The binder covered a stretch of β-strand on the HicA toxin of Nitrosomonas nitrosa, together with the neighbouring loops and one side of a helix. The surface was rich in basic residues, with a few hydrophobic side chains among them.

Target sequence: MLQSWHHDTPEKYIDPLLVTEYSYTMNKADKLIEKLRNSPNGIGFTDFEAALARLGWKFDRQSGSHRLWISPKGARLPLQANGPKAKGYQVKQFLKIYDQEEKI

Starting nanobody: QVQLVESGGGLVQAGGSLRLSCAASRSTISGYIMGWYRQAPGKQRELVADISSDGSTKYADSVKGRFTIARDNAKNTAYLQMNSLKPEDTAVYYCNALSDEGEEPPLWGQGTQVTVSS

The two are predicted to dock like this:
């Protein structure tokens, strides 16, 4: 379904720049993921939750100090901040789920 | 390490009820989010319901109003009361325990079959 105009041309003609734009969009997600793999302790908690939301995860509920997030395919990840930072092991658990869901 | 054993599955006629139990051994469930997933043949495993340590719950839209999840920390057991069962509820139901801290992967039981005949 070609409903996202921002990444699609309204014409049926396949423009070489349109192909580049799709590749650029995928590169942004890949670069975010690569940054998290290289430095799981280097992201702020608020930035990490914003990244989850952009990747299609949904915040479900808060239970005490834990915030439960649901992946696009229904996996669950409880988060708890470490001061202003996300906890590195929770970022690593996110990456595990992300990798499993991006496979065929 | 927590081990999970499901029970209460079986064959039931449409409109009937079943109560699934998930007993934990070797540790308490008090630090865990307890949940039930189900998988029908040829379909992806889906979340049915879960219940957090503080008693807050989530249900799949397809079971809201018919299923109730509960926990009894003193008995180290989670329950899924399934009412008004439909043939489309036929699946293997898996109990699941997810640490509040998120340090470990979810723990899974072996599953219990629920078959709803029309």
């Amino acid at each position: 379904m070609l409903q996202s105009w921002h990444h699609d041309t309204p014409e049926k003609y396949i423009d070489p720049l349109l192909v580049t734009e799709y590749s650029y969009t995928m590169n942004k997600a890949d670069k975010l993921i690569e940054k998290l793999r290289n430095s799981p302790n280097g992201i702020g908690f608020t930035d990490f939750e914003a990244a989850l939301a952009r990747l299609g995860w949904k915040f479900d509920r808060q239970s005490g100090s834990h915030r439960l997030w649901i992946s696009p395919k229904g996996a669950r990840l409880p988060l708890q901040a470490n001061g202003p930072k996300a906890k590195g092991y929770q970022v690593k658990q996110f990456l595990k789920i992300y990798d499993q869901e991006e496979k065929i | 390490q927590v081990q999970l054993v499901e029970s209460g599955g079986g064959l039931v006629q449409a409109g009937g009820s079943l109560r699934l139990s998930c007993a934990a051994s070797r540790s308490t469930i008090s630090g865990y989010i307890m949940g039930w997933y189900r998988q029908a043949p040829g379909k992806q495993r889906e979340l049915v319901a879960d219940i957090s340590s503080d008693g807050s719950t989530k249900y799949a839209d397809s079971v809201k109003g018919r299923f109730t999840i509960a926990r009894d920390n003193a008995k180290n057991t989670a329950y899924l009361q399934m009412n008004s069962l439909k043939p489309e509820d036929t699946a293997v139901y898996y109990c699941n325990a997810l640490s509040d801290e998120g340090e470990e992967p979810p723990l899974w039981g072996q599953g219990t079959q629920v078959t709803v005949s029309s």

Numbering runs sequentially along each chain, with no antibody scheme applied. All structures and outcomes here are a model's predictions, and real binding may differ.

At the outset, the binder's CDR2 lay over target Asp60, Arg61 and Ser63, while CDR3 reached His66, Pro78, Lys87 and Tyr89. Target Arg76 was surrounded by the binder's Tyr37, Leu47, Asp50, Asn96 and Leu98.

The first round introduced D100M, and the binder was predicted to engage the target more tightly. Like the aspartate, this CDR3 methionine rested against target His66 and hydrogen-bonded to it through its backbone. A longer, uncharged side chain may suit the ring better. In CDR2, Ser52 switched from target Arg61 to Ser63, and Asp54 gained a hydrogen bond to the backbone of target Gly64. Met100 was carried forward.

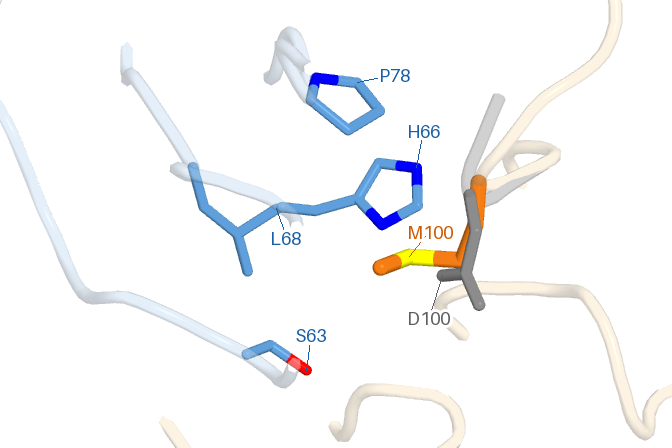
D100M near target Ser63, His66, Leu68 and Pro78, with the old side chain gray, the new one orange and target residues blue. Here and below, any dashes link polar atoms that lie close in one sampled model; only those that persist from model to model count as bonds in the text.

The D50N variant came next, and its predicted binding was far worse. CDR2's Asp50 had formed salt bridges with target Arg61 and Arg76, and with asparagine there the model could not place the binder reliably. Since the shape hardly changed, the charge was probably what mattered, despite the nearby target Asp60.

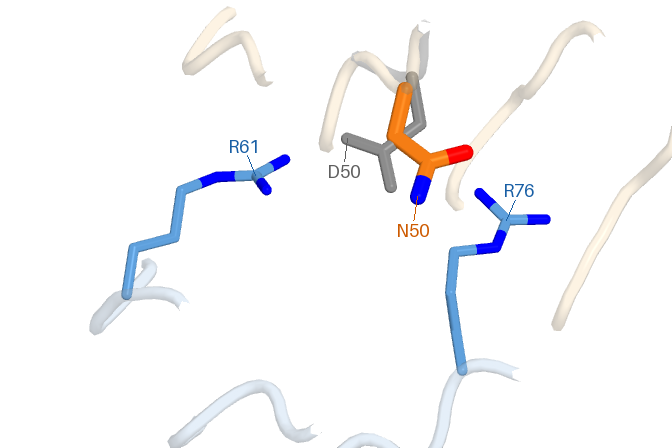
D50N, superimposed on the earlier pose, with target Arg61 and Arg76.

Following L98D, the complex showed impaired binding in the prediction. The CDR3 leucine had nestled against target Arg76 and Pro78. Aspartate formed a salt bridge with the arginine but gave up that packing, which suggests that nonpolar cover was worth more here than another ion pair.

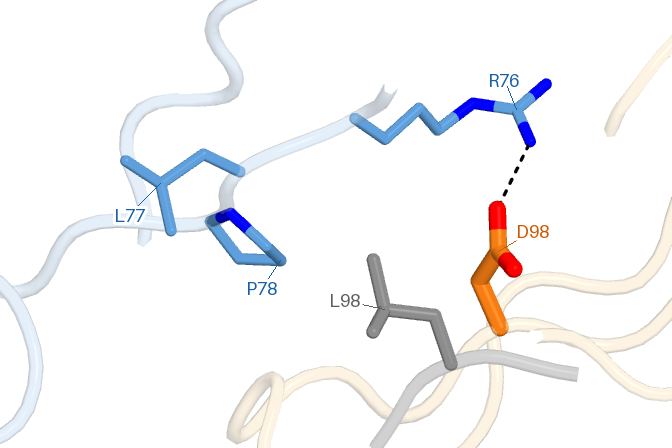
L98D beside target Arg76, Leu77 and Pro78.

The binder bearing S56G/T57A/M100T was expected to hold the target less tightly than the best design so far. Gly56 lost the serine's hydrogen bonds to target Arg61, and Ala57 lost a glancing contact with it. Thr100 still met target His66 and also touched Pro78, while CDR2 drew away from target Ser63 and Gly64. This round alone could not apportion the blame.

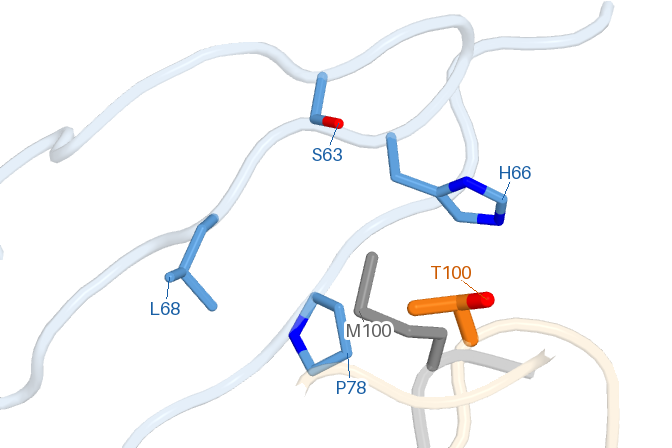
M100T among target Ser63, His66, Leu68 and Pro78.

The E103Q variant was computed to bind about as well as the best design so far, and was not kept. Glutamine lay against target Tyr89 just as glutamate had, so this CDR3 contact apparently did not need the charge.

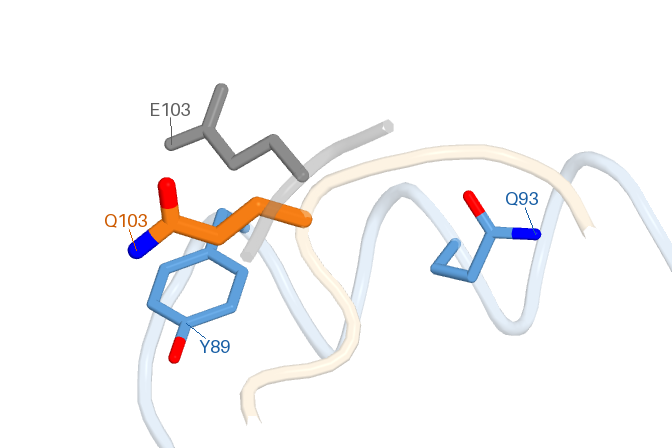
E103Q with target Tyr89 and Gln93.

With T57A alone, modelled binding was impaired. The threonine had only brushed target Arg61, but on its removal the binder's Asp54 also stopped packing against target Ser63. A β-branched residue may help hold CDR2 in shape, and its loss may have contributed to the earlier triple variant's decline.

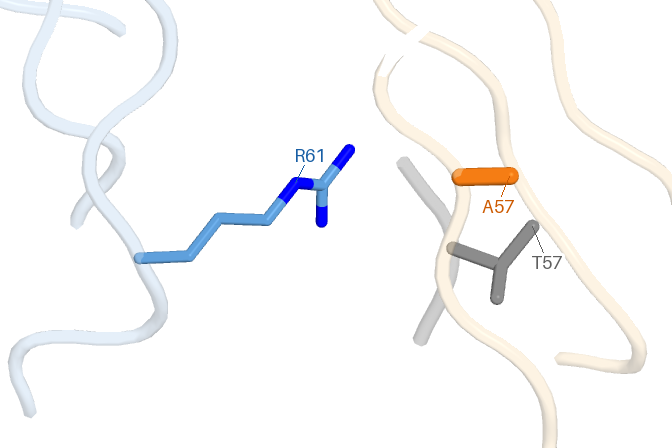
T57A near target Arg61.

The binder carrying D54Q was predicted to bind about as tightly as the best design so far. Glutamine kept the hydrogen bond to the backbone of target Gly64 but let go of Ser63, while the binder's Met100 picked up target Leu68. These changes may have cancelled, and Asp54 stayed.

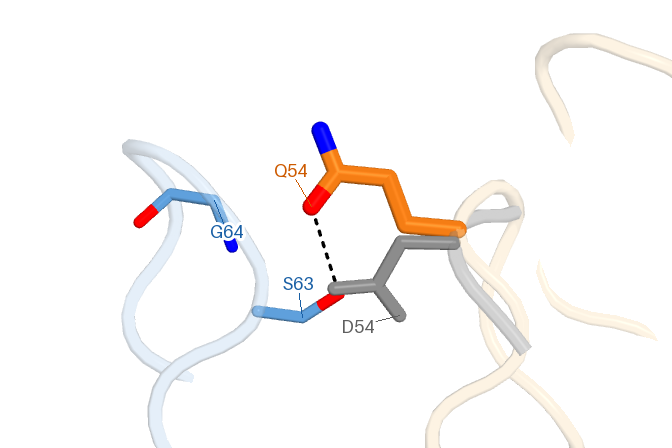
D54Q beside target Ser63 and Gly64.

For I33K/G35S/L98I, predicted binding was far worse, and no dependable complex emerged. CDR1's Ile33 had touched target Leu68, Gly35 had grazed target Arg76, and Leu98 had covered target Arg76 and Pro78. A lysine near the target's arginines could be repelled, and serine could crowd the site, but neither was tested alone.

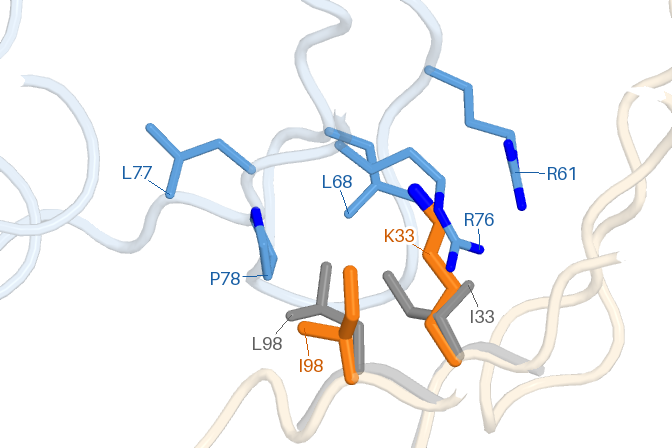
L98I and I33K, superimposed on the earlier pose, with target Arg61, Leu68, Arg76 and Pro78.

Following K58L, computed binding was essentially unchanged, so the substitution was set aside. Leucine gave up the CDR2 lysine's salt bridge with target Asp60 but still leaned on Asp60 and Ile70, and the binder's Met100 again reached target Leu68. The ion pair looked dispensable.

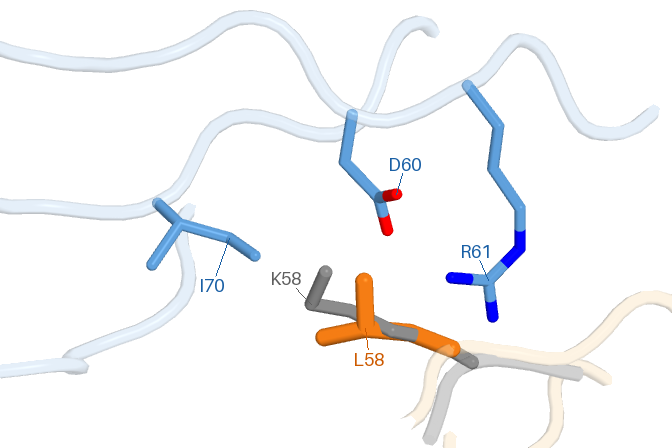
K58L with target Asp60, Arg61 and Ile70.

With K58Y, the binder was expected to grip the target more tightly. Tyrosine likewise traded away the salt bridge and lay across target Asp60 and Ile70, where its broad ring plausibly fitted better than lysine or leucine. The binder's Ile33 gained contact with target Arg76 and Ser52 regained Arg61, although Tyr37 lost its hydrogen bond to Arg76. Tyr58 joined Met100 in the best design so far.

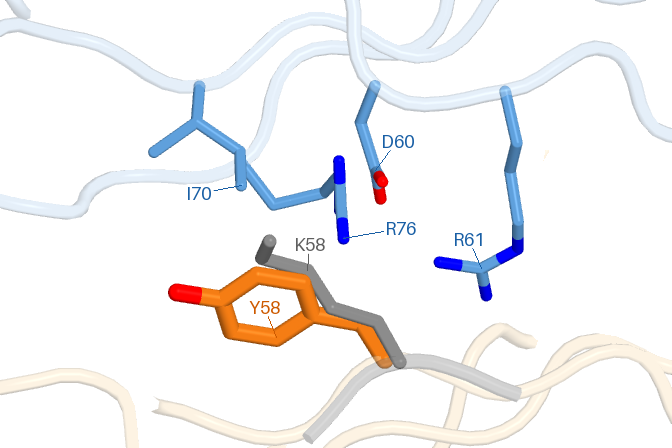
K58Y among target Asp60, Arg61, Ile70 and Arg76.

The T28S variant was judged equivalent in predicted binding. Neither residue at this CDR1 position made lasting contact with the target, and the threonine remained.

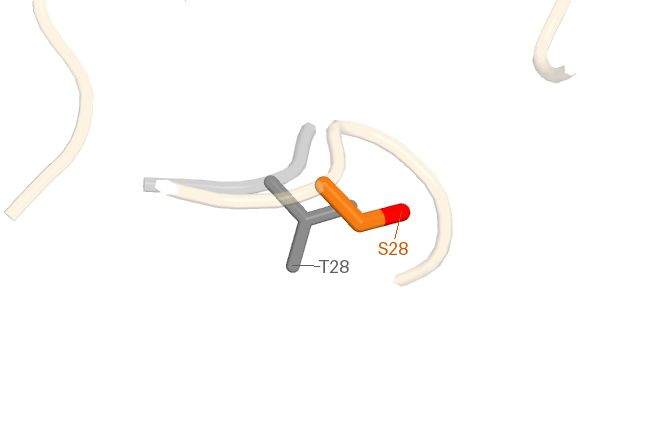
T28S, with no target residue close enough to be drawn.

After Y58F/M100D/G102T, the modelled complex showed weaker binding. Phe58 preserved the tyrosine's contacts. Asp100 kept its backbone hydrogen bond to target His66 but no longer packed there, and Thr102 lost the glycine's backbone hydrogen bonds to target Tyr89 and Gln93. The binder's Ile33, Tyr37 and Asp54 also shed contacts. The CDR3 substitutions were the likelier cause, particularly as M100D undid an earlier gain.

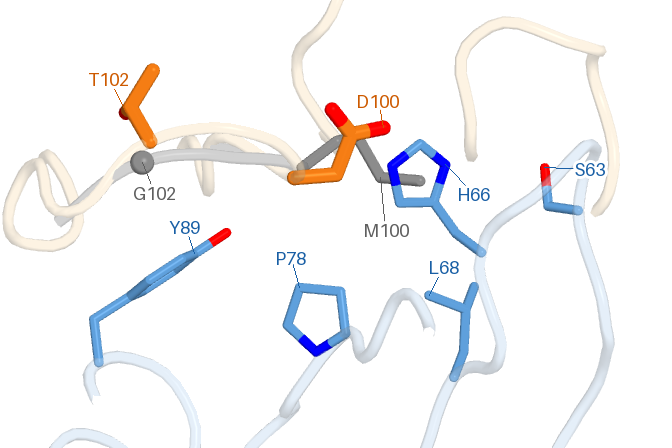
M100D and G102T with target Ser63, His66, Leu68, Pro78 and Tyr89.

The binder bearing I33E/S56N/Y58F was predicted to engage far less tightly, and its position became uncertain. Glutamate put a charge where Ile33 had fitted against target Leu68, Arg76 and Pro78, and asparagine replaced the serine bonded to target Arg61. Phe58 had allowed a complex in the previous round, which cast more suspicion on the other substitutions.

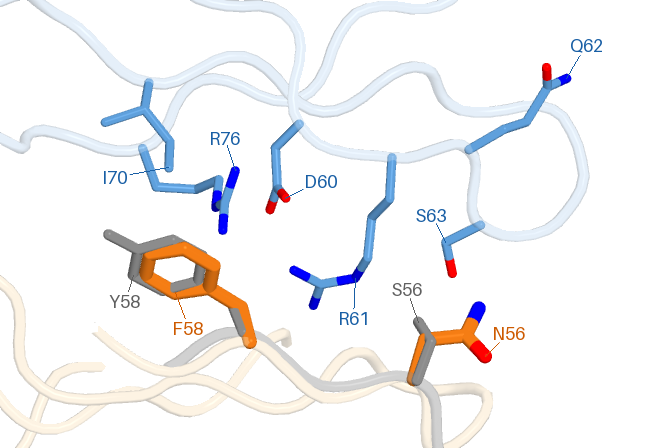
Y58F and S56N, superimposed on the earlier pose, near target Asp60, Arg61, Ser63 and Ile70.

For T57I, computed binding was about equal to that of the best design so far, and it was not adopted. Isoleucine skimmed target Arg61 as threonine had, though the binder's Ser52 lost its hydrogen bond there. Set beside the alanine result, this suggested that branching or bulk counted for more than the hydroxyl.

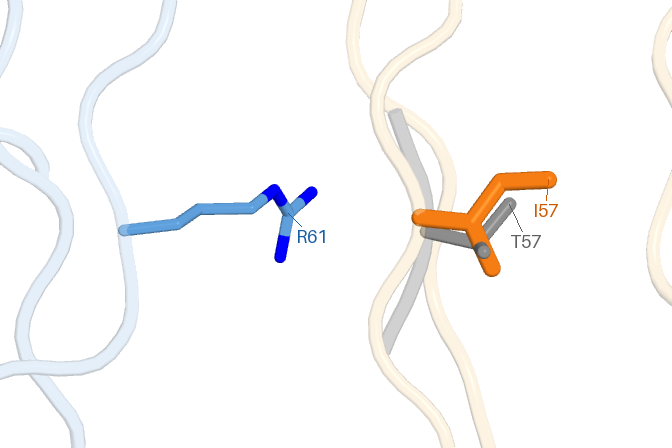
T57I near target Arg61.

Following Y58V, predicted binding fell sharply, with no trustworthy placement of the binder. Valine was probably too short to span target Asp60 and Ile70, which lysine, leucine and the aromatic residues had all reached.

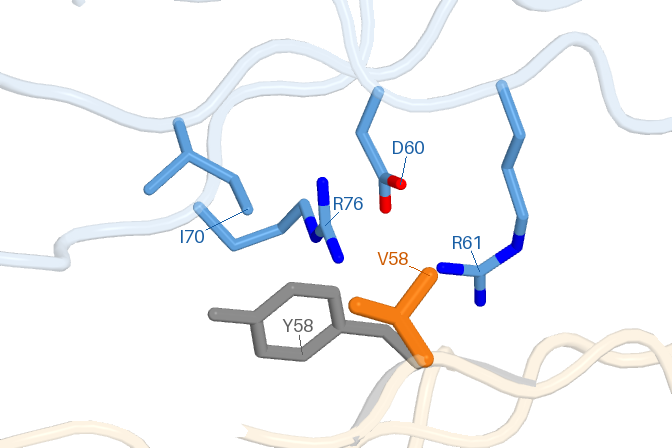
Y58V, superimposed on the earlier pose, with target Asp60, Arg61, Ile70 and Arg76.

With Y58V/G102K/E103A, the binder was also expected to bind far less tightly, and the model again settled on no clear arrangement. The CDR3 substitutions replaced residues that had met target Tyr89 and Gln93, but Val58 had caused such a loss by itself, so their effect could not be read.

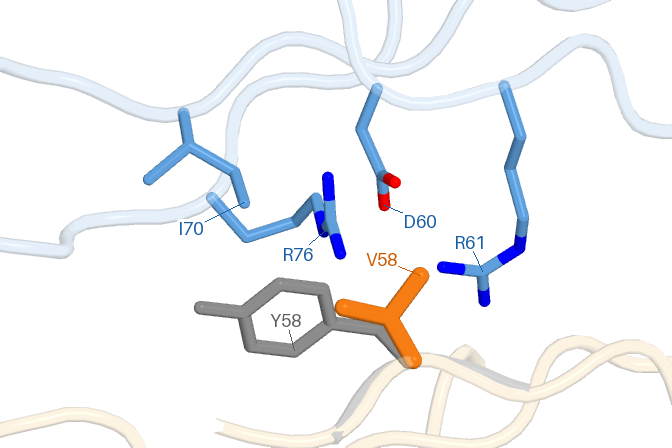
Y58V from the triple variant, superimposed on the earlier pose, near target Asp60, Arg61, Ile70 and Arg76.

The S99L variant's predicted binding was better. Like serine, this CDR3 leucine made only marginal contact with target Pro78, so direct packing did not explain the gain. The binder's Glu101 left target His66 and recovered the salt bridge with Lys87 seen at the start, hinting at a shift in the loop. Leu99 was retained.

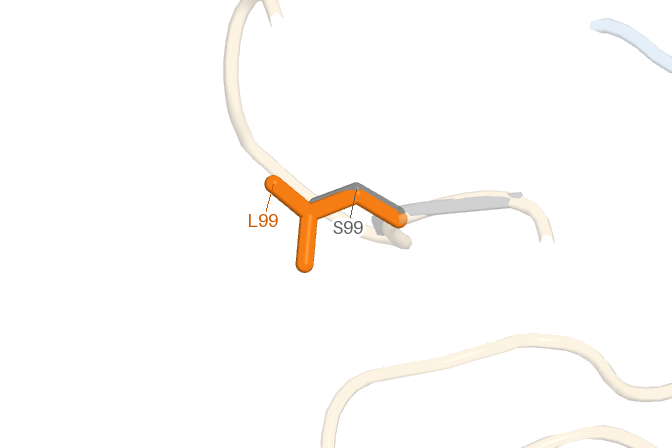
S99L, with no target residue near enough to be drawn.

Following G31N/I33L/L98I, the complex showed improved binding in the model. Asn31 stayed clear of the target. Leu33 kept to target Arg76, giving up Leu68 and Pro78, while Ile98 covered Arg76 and Pro78 as leucine had. The framework's Tyr37 and Leu47 gained packing against target Gly74 and Arg76 respectively, and the binder's Ser52 moved from target Arg61 to Ser63. No single substitution could be credited, but all were kept, and Ile98 now seemed an unlikely cause of the collapse with I33K/G35S/L98I.

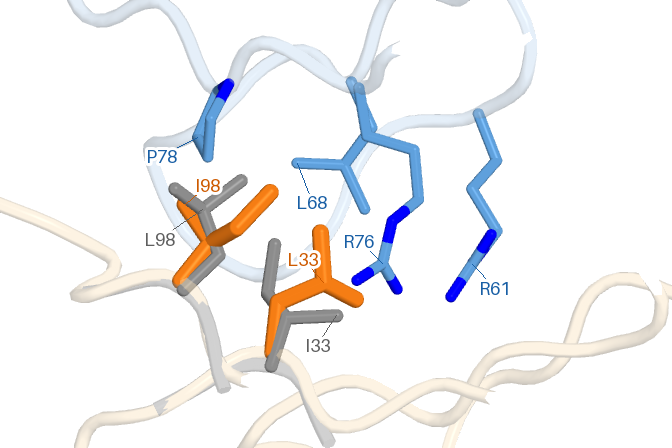
I33L and L98I with target Arg61, Leu68, Arg76 and Pro78.

That left G31N/I33L/K58Y/L98I/S99L/D100M as the best design overall, with a confidently modelled interface and far better predicted binding than the starting nanobody.

Final nanobody: QVQLVESGGGLVQAGGSLRLSCAASRSTISNYLMGWYRQAPGKQRELVADISSDGSTYYADSVKGRFTIARDNAKNTAYLQMNSLKPEDTAVYYCNAILMEGEEPPLWGQGTQVTVSS

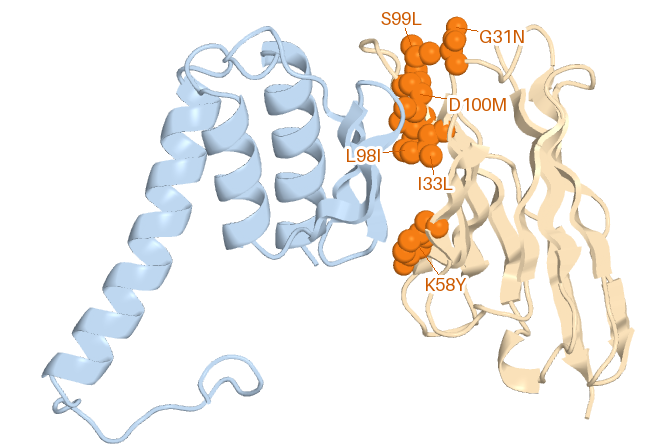
The whole final complex, with the target pale blue, the binder pale orange and side chains that differ from the start as orange spheres.

Taken together, the predictions favored a binder built around target Arg76 and Arg61, with Asp50 pairing with both. Around Arg76 they favored aliphatic side chains at binder positions 33 and 98, supported by Tyr37, Leu47 and Asn96. In CDR2 they preferred tyrosine at 58 over target Asp60 and Ile70 and a β-branched residue at 57, while Ser52, Asp54 and Ser56 supplied hydrogen bonds along the strand and adjoining loop. In CDR3 they favored leucine at 99 and methionine at 100 against target His66, with Glu101 reaching target Lys87 and the Gly102 backbone meeting the helix.

The substitutions to avoid, on these predictions, were neutralizing Asp50, shrinking 58 to valine or 57 to alanine, and placing aspartate at 98 or 100. Charge at 33 and replacement of Ser56 or Gly102 also looked risky, though these were tried only in combination. Basic as this surface was, the model rewarded one well-placed acid between its arginines and close, uncharged packing around it.